The target is a PPC domain-containing protein, a family named for being conserved in plants and prokaryotes; the chain used here may be only one domain of it. The binder is a minibinder, a small helical protein of 94 residues.

Target sequence: MQYSEGQIGRVFTVRIDDREDFISEVRRFVAAMNIQSGMIHFLGAVRSARIVTGPKEPVIPPAPRREEIFGGWELLGFATIYPGEEGPSIHIHTVAGRGIRSLSGCLREKAEVYIVIEAIITEFVGISAKRIFDEKTGVDLPVFDRVLP

Starting binder sequence: GSEEEKAYEKAKEDFITFLFMIFNELLDVLEEIAEKNGIEPEDFLNIVEQLKDVFHDFIEKVEAMDPKKIDYAKTLKELLKLLAENTIELFAKV

Modelled complex:
């Protein structure tokens, strides 16, 4: 087990408006506020989004399964923020629902807001972390400065 | 890749997005039909899961195609036939 210890820093309440891209706006905000590490809790809805669900088989490297949703979907999820190789790296998971159908997975590339997404962003300070490509698994993983034997 | 290769890849990507839009519309319509015909939510959700499996297997096939050689009209027709046949079969079992 790898870990890093830190403290809670700033807390932000953020509103992302109709037809804005949730992923782009959050990335822009994190950069503008110079947030190095933190978490995001969010709720709201999207008109469309791309979600990577678990692969058909649990293989390494993973072969991710793509979903694209349309028509208005309720979202509830959270994200982690760590420094990445090309700036802030934000890893977002959500559940999404429409009618009696639901799915969950990693929100990637784009998510067009329907009416609003409300987000609470909590900054971590004193965390030593970087999200970097892991050749063993073929995905980006956070690397922390301590190991729990 | 070349600018030409990037254009073929983008066209394939946009086509796959379009196929997802079609599938989303189908599921919305089927949910409405299921409700109007008194189909139990569990039975409808089972139908959705099976249609999702069929659709994703087809998407994997499209993702494996050479972007320069995709016959879009033929591929769309194949998907529509596949979804229609499976929809009829699955609803007949309810």
């Amino acid at each position: 087990m790898q870990y890093s210890e830190g403290q809670i820093g700033r807390v932000f309440t953020v509103r992302i408006d109709d037809r804005e891209d949730f992923i782009s706006e959050v990335r822009r905000f994190v950069a503008a506020m110079n947030i190095q590490s933190g978490m995001i809790h969010f709720l709201g809805a999207v008109r469309s989004a791309r979600i990577v669900t678990g692969p058909k088989e649990p293989v390494i490297p993973p072969a991710p399964r793509r979903e694209e949703i349309f028509g208005g979907w309720e979202l509830l999820g959270f994200a982690t923020i760590y420094p990445g190789e090309e700036g802030p790296s934000i890893h977002i998971h959500t559940v999404a629902g429409r009618g009696i159908r639901s799915l969950s997975g990693c929100l990637r590339e784009k998510a067009e807001v329907y009416i609003v997404i409300e987000a609470i962003i909590t900054e971590f300070v004193g965390i030593s972390a970087k999200r970097i490509f892991d050749e063993k698994t073929g995905v980006d993983l956070p690397v922390f400065d301590r190991v729990l034997p | 890749g070349s600018e030409e290769e990037k254009a073929y890849e983008k066209a394939k990507e946009d086509f796959i997005t379009f196929l997802f839009m079609i599938f989303n519309e189908l599921l919305d319509v089927l949910e409405e039909i299921a409700e109007k015909n008194g189909i139990e939510p569990e039975d409808f959700l089972n139908i959705v899961e099976q249609l999702k499996d069929v659709f994703h297997d087809f998407i994997e096939k499209v993702e494996a195609m050479d972007p320069k050689k995709i016959d879009y009209a033929k591929t769309l027709k194949e998907l529509l036939k596949l979804l229609a046949e499976n929809t009829i079969e699955l609803f007949a079992k309810v």

The structures and the binding outcomes below were all computed, not measured, and laboratory experiments could disagree with them.

The target site was made of strands and loops and was rich in positive charge. Arg50, Arg65, Arg66, Arg98 and Arg101 lay on strands, with Lys56 and Lys110 on loops. Among them sat two acids, Glu67 and Glu68, and a greasy stretch formed by Ile69, Phe70 and Trp73. Ile100, on a loop, offered another nonpolar surface.

The starting binder met this site with its first two helices. On helix 1, Glu13 formed salt bridges with target Arg50 and Arg66, Thr17 hydrogen-bonded to Arg50, Arg66 and Glu68, and Asp28 and Glu31 paired with arginines further along. On helix 2, Phe44 and Leu45 rested against Ile100, His56 met Arg65 and Glu67, Asp53 paired with Arg65, and Asp57 paired with Lys56. Helix 3 stayed away from the target. This binder was the first working design.

## Mutant 1: positions 45 and 63

The replacements were p.Leu45Ala + p.Glu63Arg, both on helix 2. Leu45 lay against target Ile100, while Glu63 made only marginal contact with Arg66. The model suggested that the pair may render the binder much less potent at binding the target than the working design, which was kept. The mutant could not be placed reliably on the target, so its new contacts cannot be read. One plausible reason is that alanine was too small to cover Ile100 and that arginine brought positive charge towards Arg66, but the two effects cannot be separated.

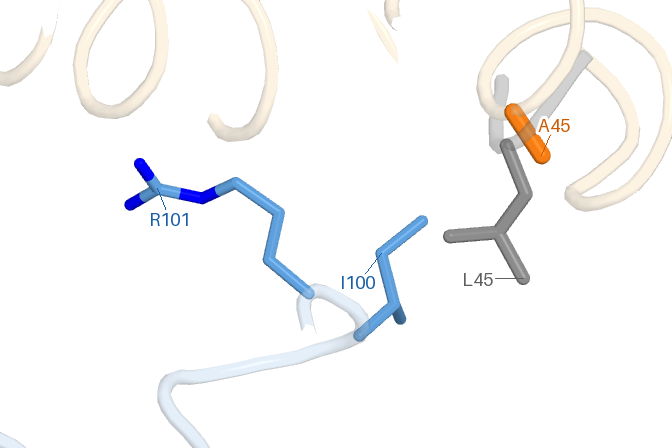
Close-up of p.Leu45Ala, with the old side chain in gray, the new one in orange and target residues Ile100 and Arg101 in blue. These views use one predicted model apiece and draw its polar contacts as dashes; some don't hold up in repeat predictions, and the text doesn't count them.

## Mutant 2: positions 28 and 31

Next came p.Asp28Leu + p.Glu31Asp on helix 1. Asp28 held salt bridges with target Arg98 and Arg101; Glu31 also paired with Arg101 and hydrogen-bonded to the backbone of Ile100. For p.Asp28Leu + p.Glu31Asp, the predicted outcome was a large loss of affinity, and the working design stayed unchanged. Again the model gave no dependable placement. Leucine has no charge to offer two arginines, which probably mattered, although the shorter acid at position 31 may have contributed.

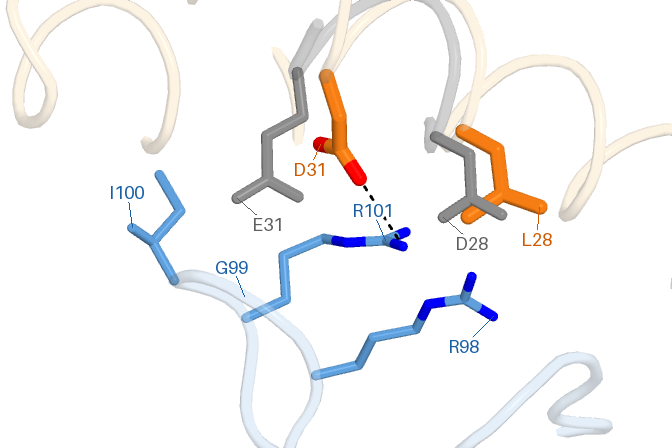
Close-up of p.Asp28Leu and p.Glu31Asp, with target residues Arg98, Gly99, Ile100 and Arg101.

## Mutant 3: positions 24 and 56

This mutant carried p.Asn24Asp + p.His56Asp. Asn24, on helix 1, hydrogen-bonded to the backbone of target Glu68 and Phe70 and lay against Ile69 and Phe70. His56, on helix 2, touched Arg65 and hydrogen-bonded to Glu67. The computed effect was strongly unfavorable for binding, so neither replacement was carried forward. The bound arrangement was too uncertain to show what the new side chains did. Both replacements placed a negative charge near target acids, and repulsion there is a reasonable suspicion.

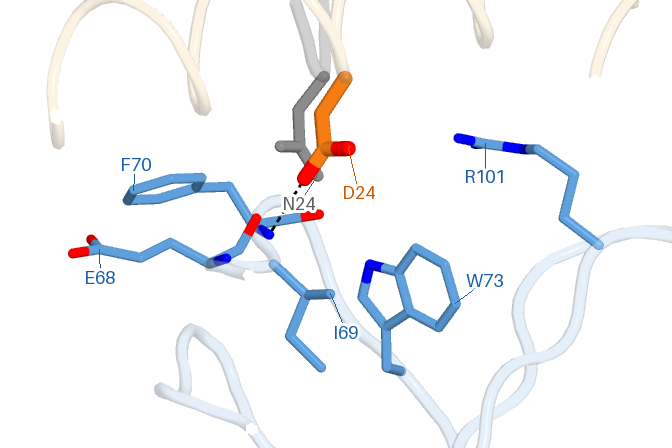
Close-up of p.Asn24Asp, with target residues Glu68, Ile69, Phe70, Trp73 and Arg101.

## Mutant 4: positions 45 and 57

Here p.Leu45Tyr + p.Asp57Leu changed two helix 2 residues. Leu45 covered target Ile100, and Asp57 formed a salt bridge with Lys56. According to the structural model, the pair decreased binding to the target, and the working design was retained. Tyr45 kept only a slight touch on Ile100, and Leu57 had no lasting contact. Binder Glu63 picked up a salt bridge with Lys56, which evidently did not make up the difference. The loss of contact at both positions probably contributed, in unknown shares.

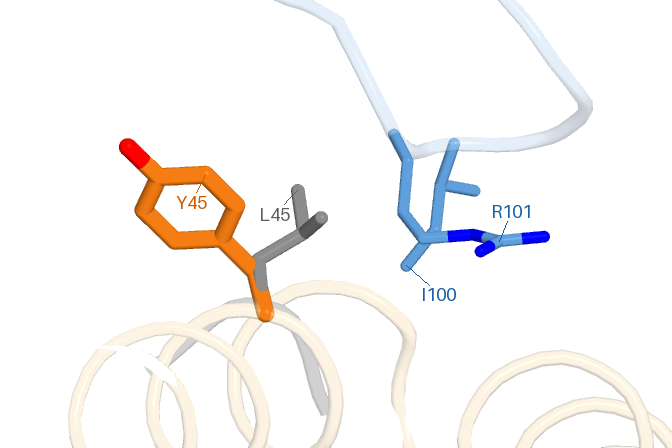
Close-up of p.Leu45Tyr, with target residues Ile100 and Arg101.

## Mutant 5: positions 27 and 45

The replacements were p.Leu27Val + p.Leu45Phe. Leu27, on helix 1, lay against target Arg101, and Leu45 against Ile100. The two together were predicted to compromise affinity for the target, and the working design stood. Val27 and Phe45 both kept their old partners, so the direct contacts do not explain the result. The changes showed up nearby: Glu31 lost its hydrogen bond to the Ile100 backbone, His56 lost touch with Arg65, and Lys56 was paired with Glu63 instead of Asp57. A change in side-chain size may have unsettled these neighbors.

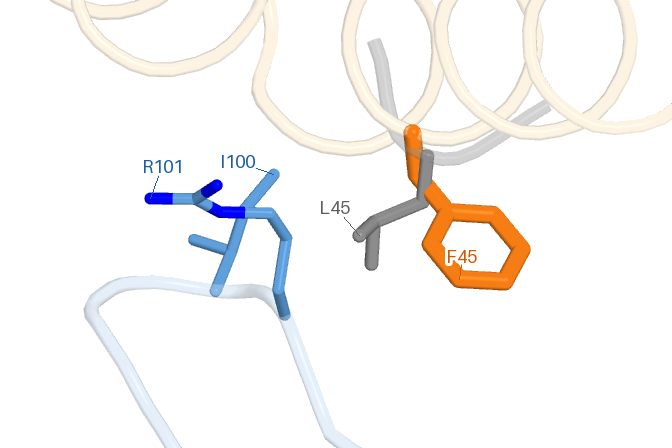
Close-up of p.Leu45Phe, with target residues Ile100 and Arg101.

## Mutant 6: positions 13 and 21

This mutant combined p.Glu13Asp + p.Met21Arg on helix 1. Glu13 made salt bridges with target Arg50 and Arg66 but also sat close to two like-charged residues, Glu68 and Glu109. Met21 rested against Phe70. The model suggested that the pair may render the binder more potent at binding the target, and this mutant became the working design. Asp13 kept both salt bridges, and its backbone added a hydrogen bond to Arg66. Arg21 still lay against Phe70. The shorter acid may have kept the useful charge with less repulsion from the target's glutamates, but the share owed to Arg21 is unknown.

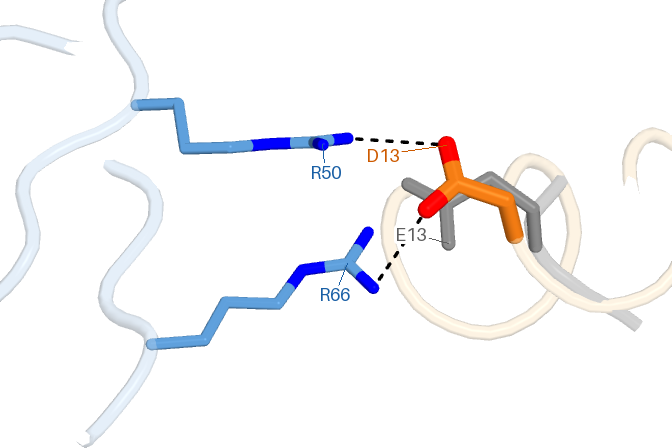
Close-up of p.Glu13Asp, with target residues Arg50 and Arg66.

## Mutant 7: positions 28 and 44

Built on the new working design, this mutant carried p.Asp28Pro + p.Phe44Met. Asp28 paired with target Arg98 and Arg101, and Phe44, on helix 2, covered Ile100. For p.Asp28Pro + p.Phe44Met, the predicted outcome was a large loss of affinity, and both were dropped. No trustworthy bound arrangement emerged. Proline, like the leucine tried earlier, cannot supply the negative charge that faced the two arginines; the effect of Met44 remains unclear.

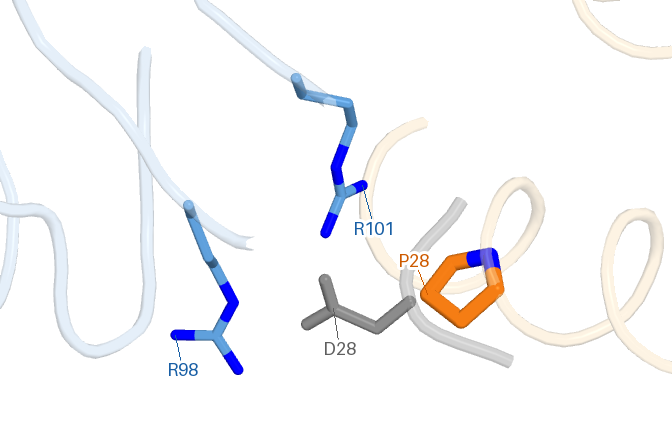
Close-up of p.Asp28Pro, with target residues Arg98 and Arg101.

## Mutant 8: positions 20 and 24

Two helix 1 replacements followed, p.Phe20Tyr + p.Asn24Gln. Phe20 lay across target Arg66, Glu67 and Glu68, while Asn24 held the backbone of Glu68 and Phe70 and touched Ile69 and Phe70. The computed effect was strongly unfavorable for binding, and the working design did not change. Tyr20 kept its predecessor's contacts and added a hydrogen bond to the Arg66 backbone. Gln24 kept the Glu68 backbone bond and gained one to Arg101, but lost its hold on Ile69 and Phe70. Thr17 also lost its bond to Glu68. The longer amide may have fitted this spot poorly.

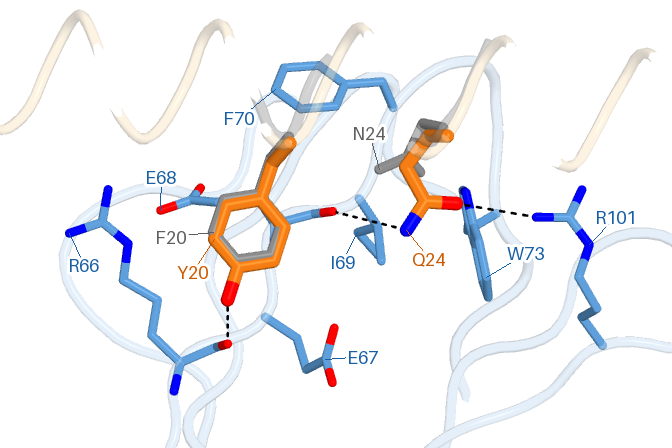
Close-up of p.Asn24Gln and p.Phe20Tyr, with target residues Arg66, Glu67, Glu68, Ile69, Phe70, Trp73 and Arg101.

## Mutant 9: positions 17 and 27

The replacements were p.Thr17Asn + p.Leu27Tyr on helix 1. In the working design, Thr17 hydrogen-bonded to target Arg66 and Glu68 and touched Glu68 and Phe70; Leu27 lay against Arg101. According to the structural model, the pair greatly decreased binding to the target, so it was set aside. Asn17 still touched Glu68 but formed no hydrogen bonds. Tyr27 stayed on Arg101, yet Glu31 lost its links to Arg101 and Ile100. Binder Glu60 gained contact with Lys56. Losing polar links around both positions probably outweighed that gain.

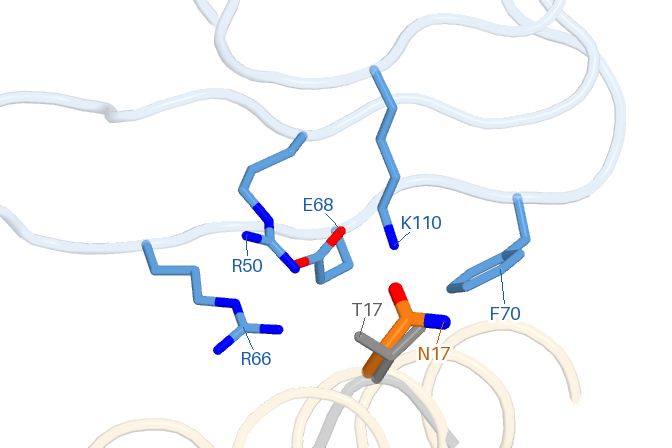
Close-up of p.Thr17Asn, with target residues Arg50, Arg66, Glu68, Phe70 and Lys110.

## Mutant 10: positions 13 and 45

This mutant carried p.Asp13Pro + p.Leu45Ala. Asp13 formed salt bridges with target Arg50 and Arg66 and a backbone hydrogen bond to Arg66, and Leu45 covered Ile100. The two were predicted to compromise affinity for the target severely, and the working design remained in place. Pro13 had no lasting contact, and Ala45 only grazed Ile100. Ile16, Thr17 and Phe20 all lost contacts with Arg66. The missing charge at position 13 is a likely contributor, alongside the smaller side chain at 45.

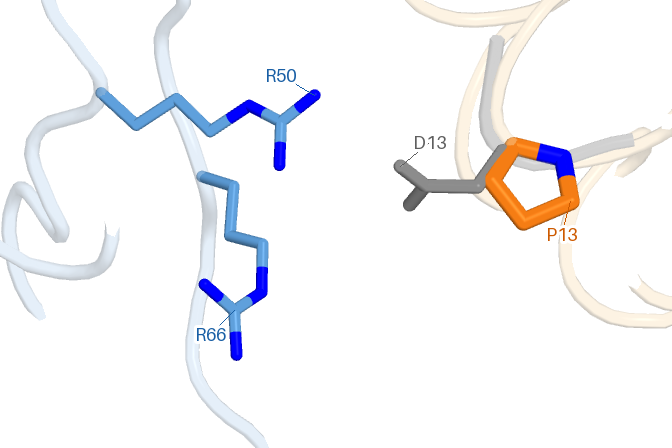
Close-up of p.Asp13Pro, with target residues Arg50 and Arg66.

## Mutant 11: positions 17 and 79

Next came p.Thr17Ser + p.Leu79Asn. Thr17 hydrogen-bonded to target Arg66 and Glu68 and touched Glu68 and Phe70. Leu79, on helix 3, had no steady contact with the target. The model suggested that the pair may render the binder more potent at binding the target, and it became the working design. Ser17 kept both hydrogen bonds but not the other contacts, and Asn79 remained clear of the target. Serine preserves threonine's hydroxyl, which fits the retained bonds, but the contacts do not explain the improvement or show which replacement produced it.

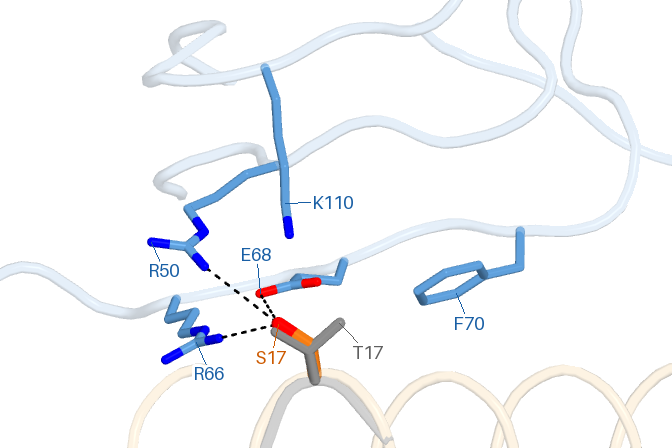
Close-up of p.Thr17Ser, with target residues Arg50, Arg66, Glu68, Phe70 and Lys110.

## Mutant 12: positions 28 and 44

Two tyrosines were introduced on the updated working design: p.Asp28Tyr + p.Phe44Tyr. Asp28 paired with target Arg98 and Arg101, and Phe44 covered Ile100. For p.Asp28Tyr + p.Phe44Tyr, the predicted outcome was a large loss of affinity, and neither was kept. Tyr28 lay against Arg98 without a salt bridge, Tyr44 stayed on Ile100, and Glu31 lost its salt bridge with Arg101. Losing acidic pairing with the arginines is the likeliest reason.

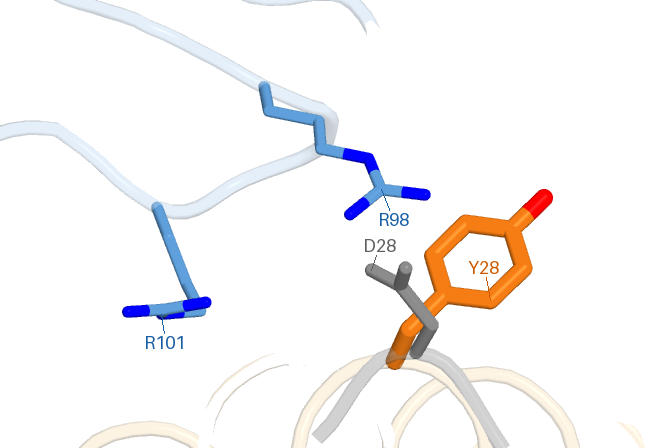
Close-up of p.Asp28Tyr, with target residues Arg98 and Arg101.

## Mutant 13: positions 46 and 89

The replacements were p.Asn46Ser on helix 2 and p.Glu89Arg on helix 3. Neither original residue had a steady contact with the target. The computed effect of p.Asn46Ser + p.Glu89Arg was roughly neutral for binding, and the working design was kept. Ser46 and Arg89 made no steady contacts either, which fits the small effect.

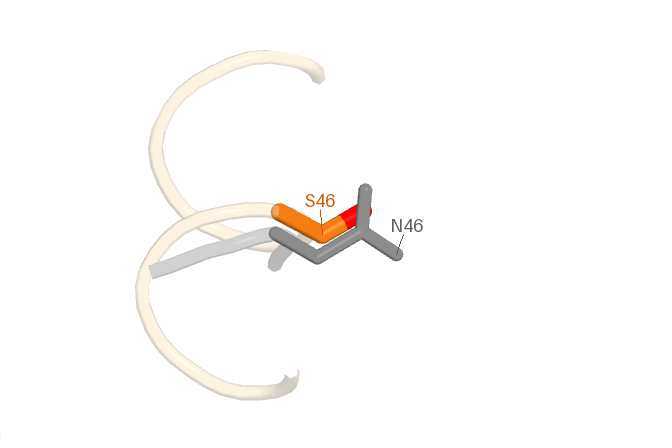
Close-up of p.Asn46Ser, with no target residue close enough to be drawn.

## Mutant 14: positions 9 and 60

This mutant joined p.Glu9Ala + p.Glu60Asp. Glu9, on helix 1, had no steady target contact, and Glu60, on helix 2, only brushed Lys56. According to the structural model, the pair left binding to the target about unaffected, so it was not carried forward. Asp60 formed a salt bridge with Lys56, and Ser17 gained a hydrogen bond to Lys110. Lys56 already had an acidic partner in Asp57, so a second may have added little.

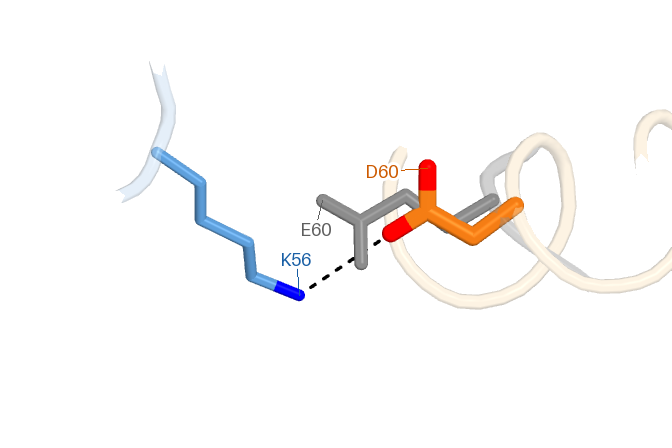
Close-up of p.Glu60Asp, with target residue Lys56.

## Mutant 15: positions 63 and 73

Here the replacements were p.Glu63Met + p.Ala73Pro. Glu63 made marginal contact with target Arg66, and Ala73, on helix 3, made none that lasted. The two were predicted to spare affinity for the target, with little change either way, and the working design stood. Neither Met63 nor Pro73 held a steady contact. Little was lost at the interface, consistent with the outcome.

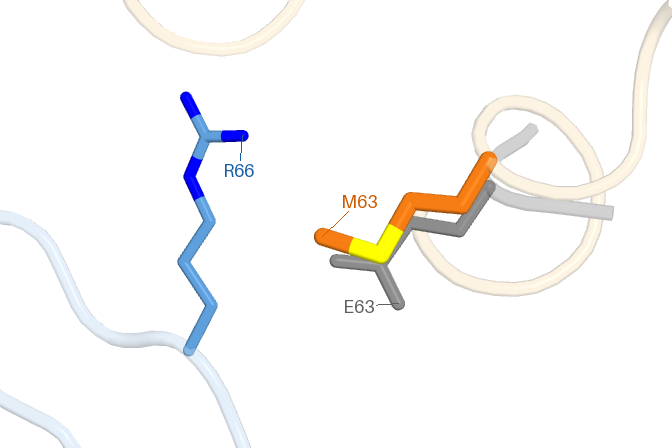
Close-up of p.Glu63Met, with target residue Arg66.

## The final design

The overall best was the working design set by mutant 11. It carried p.Glu13Asp + p.Thr17Ser + p.Met21Arg + p.Leu79Asn and was predicted to bind better than the starting binder.

Final binder sequence: GSEEEKAYEKAKDDFISFLFRIFNELLDVLEEIAEKNGIEPEDFLNIVEQLKDVFHDFIEKVEAMDPKKIDYAKTLKENLKLLAENTIELFAKV

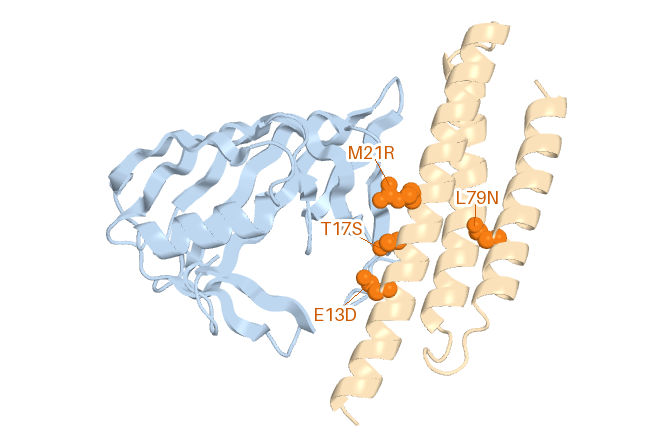
The whole final complex, with the target in pale blue, the binder in pale orange and the side chains that differ from the start as orange spheres.

## What this target wants from a binder

The predictions favor acids facing the target's arginines. At binder position 13, a short acid served Arg50 and Arg66. At position 28, leucine, proline and tyrosine all accompanied large predicted losses, so keeping aspartate opposite Arg98 and Arg101 is the safest reading, although each came with a partner. Glu31 and Asp57 appear to support the same pattern at Arg101 and Lys56.

Position 17 seems to suit a small hydroxyl side chain that can bond to Arg66 and Glu68; serine was carried forward, while asparagine was not. Position 24 favors asparagine: the charged aspartate and the longer glutamine both appeared in much weaker mutants. Position 21 accepted arginine against Phe70, though its own contribution is unproven.

Around Ile100, the predictions favor leucine at position 45 over alanine, tyrosine or phenylalanine, and phenylalanine at 44 over methionine or tyrosine. Leucine at 27, against Arg101, was likewise better kept than changed to valine or tyrosine. All these replacements were tested in pairs, so the lessons remain tentative.

What to avoid, then, is removing acids that face arginines, adding acids beside Glu67 and Glu68, and resizing the nonpolar side chains near Ile100. Changes away from the interface mostly mattered little, and extra contacts at its edge, such as a second acid near Lys56, brought no clear predicted benefit.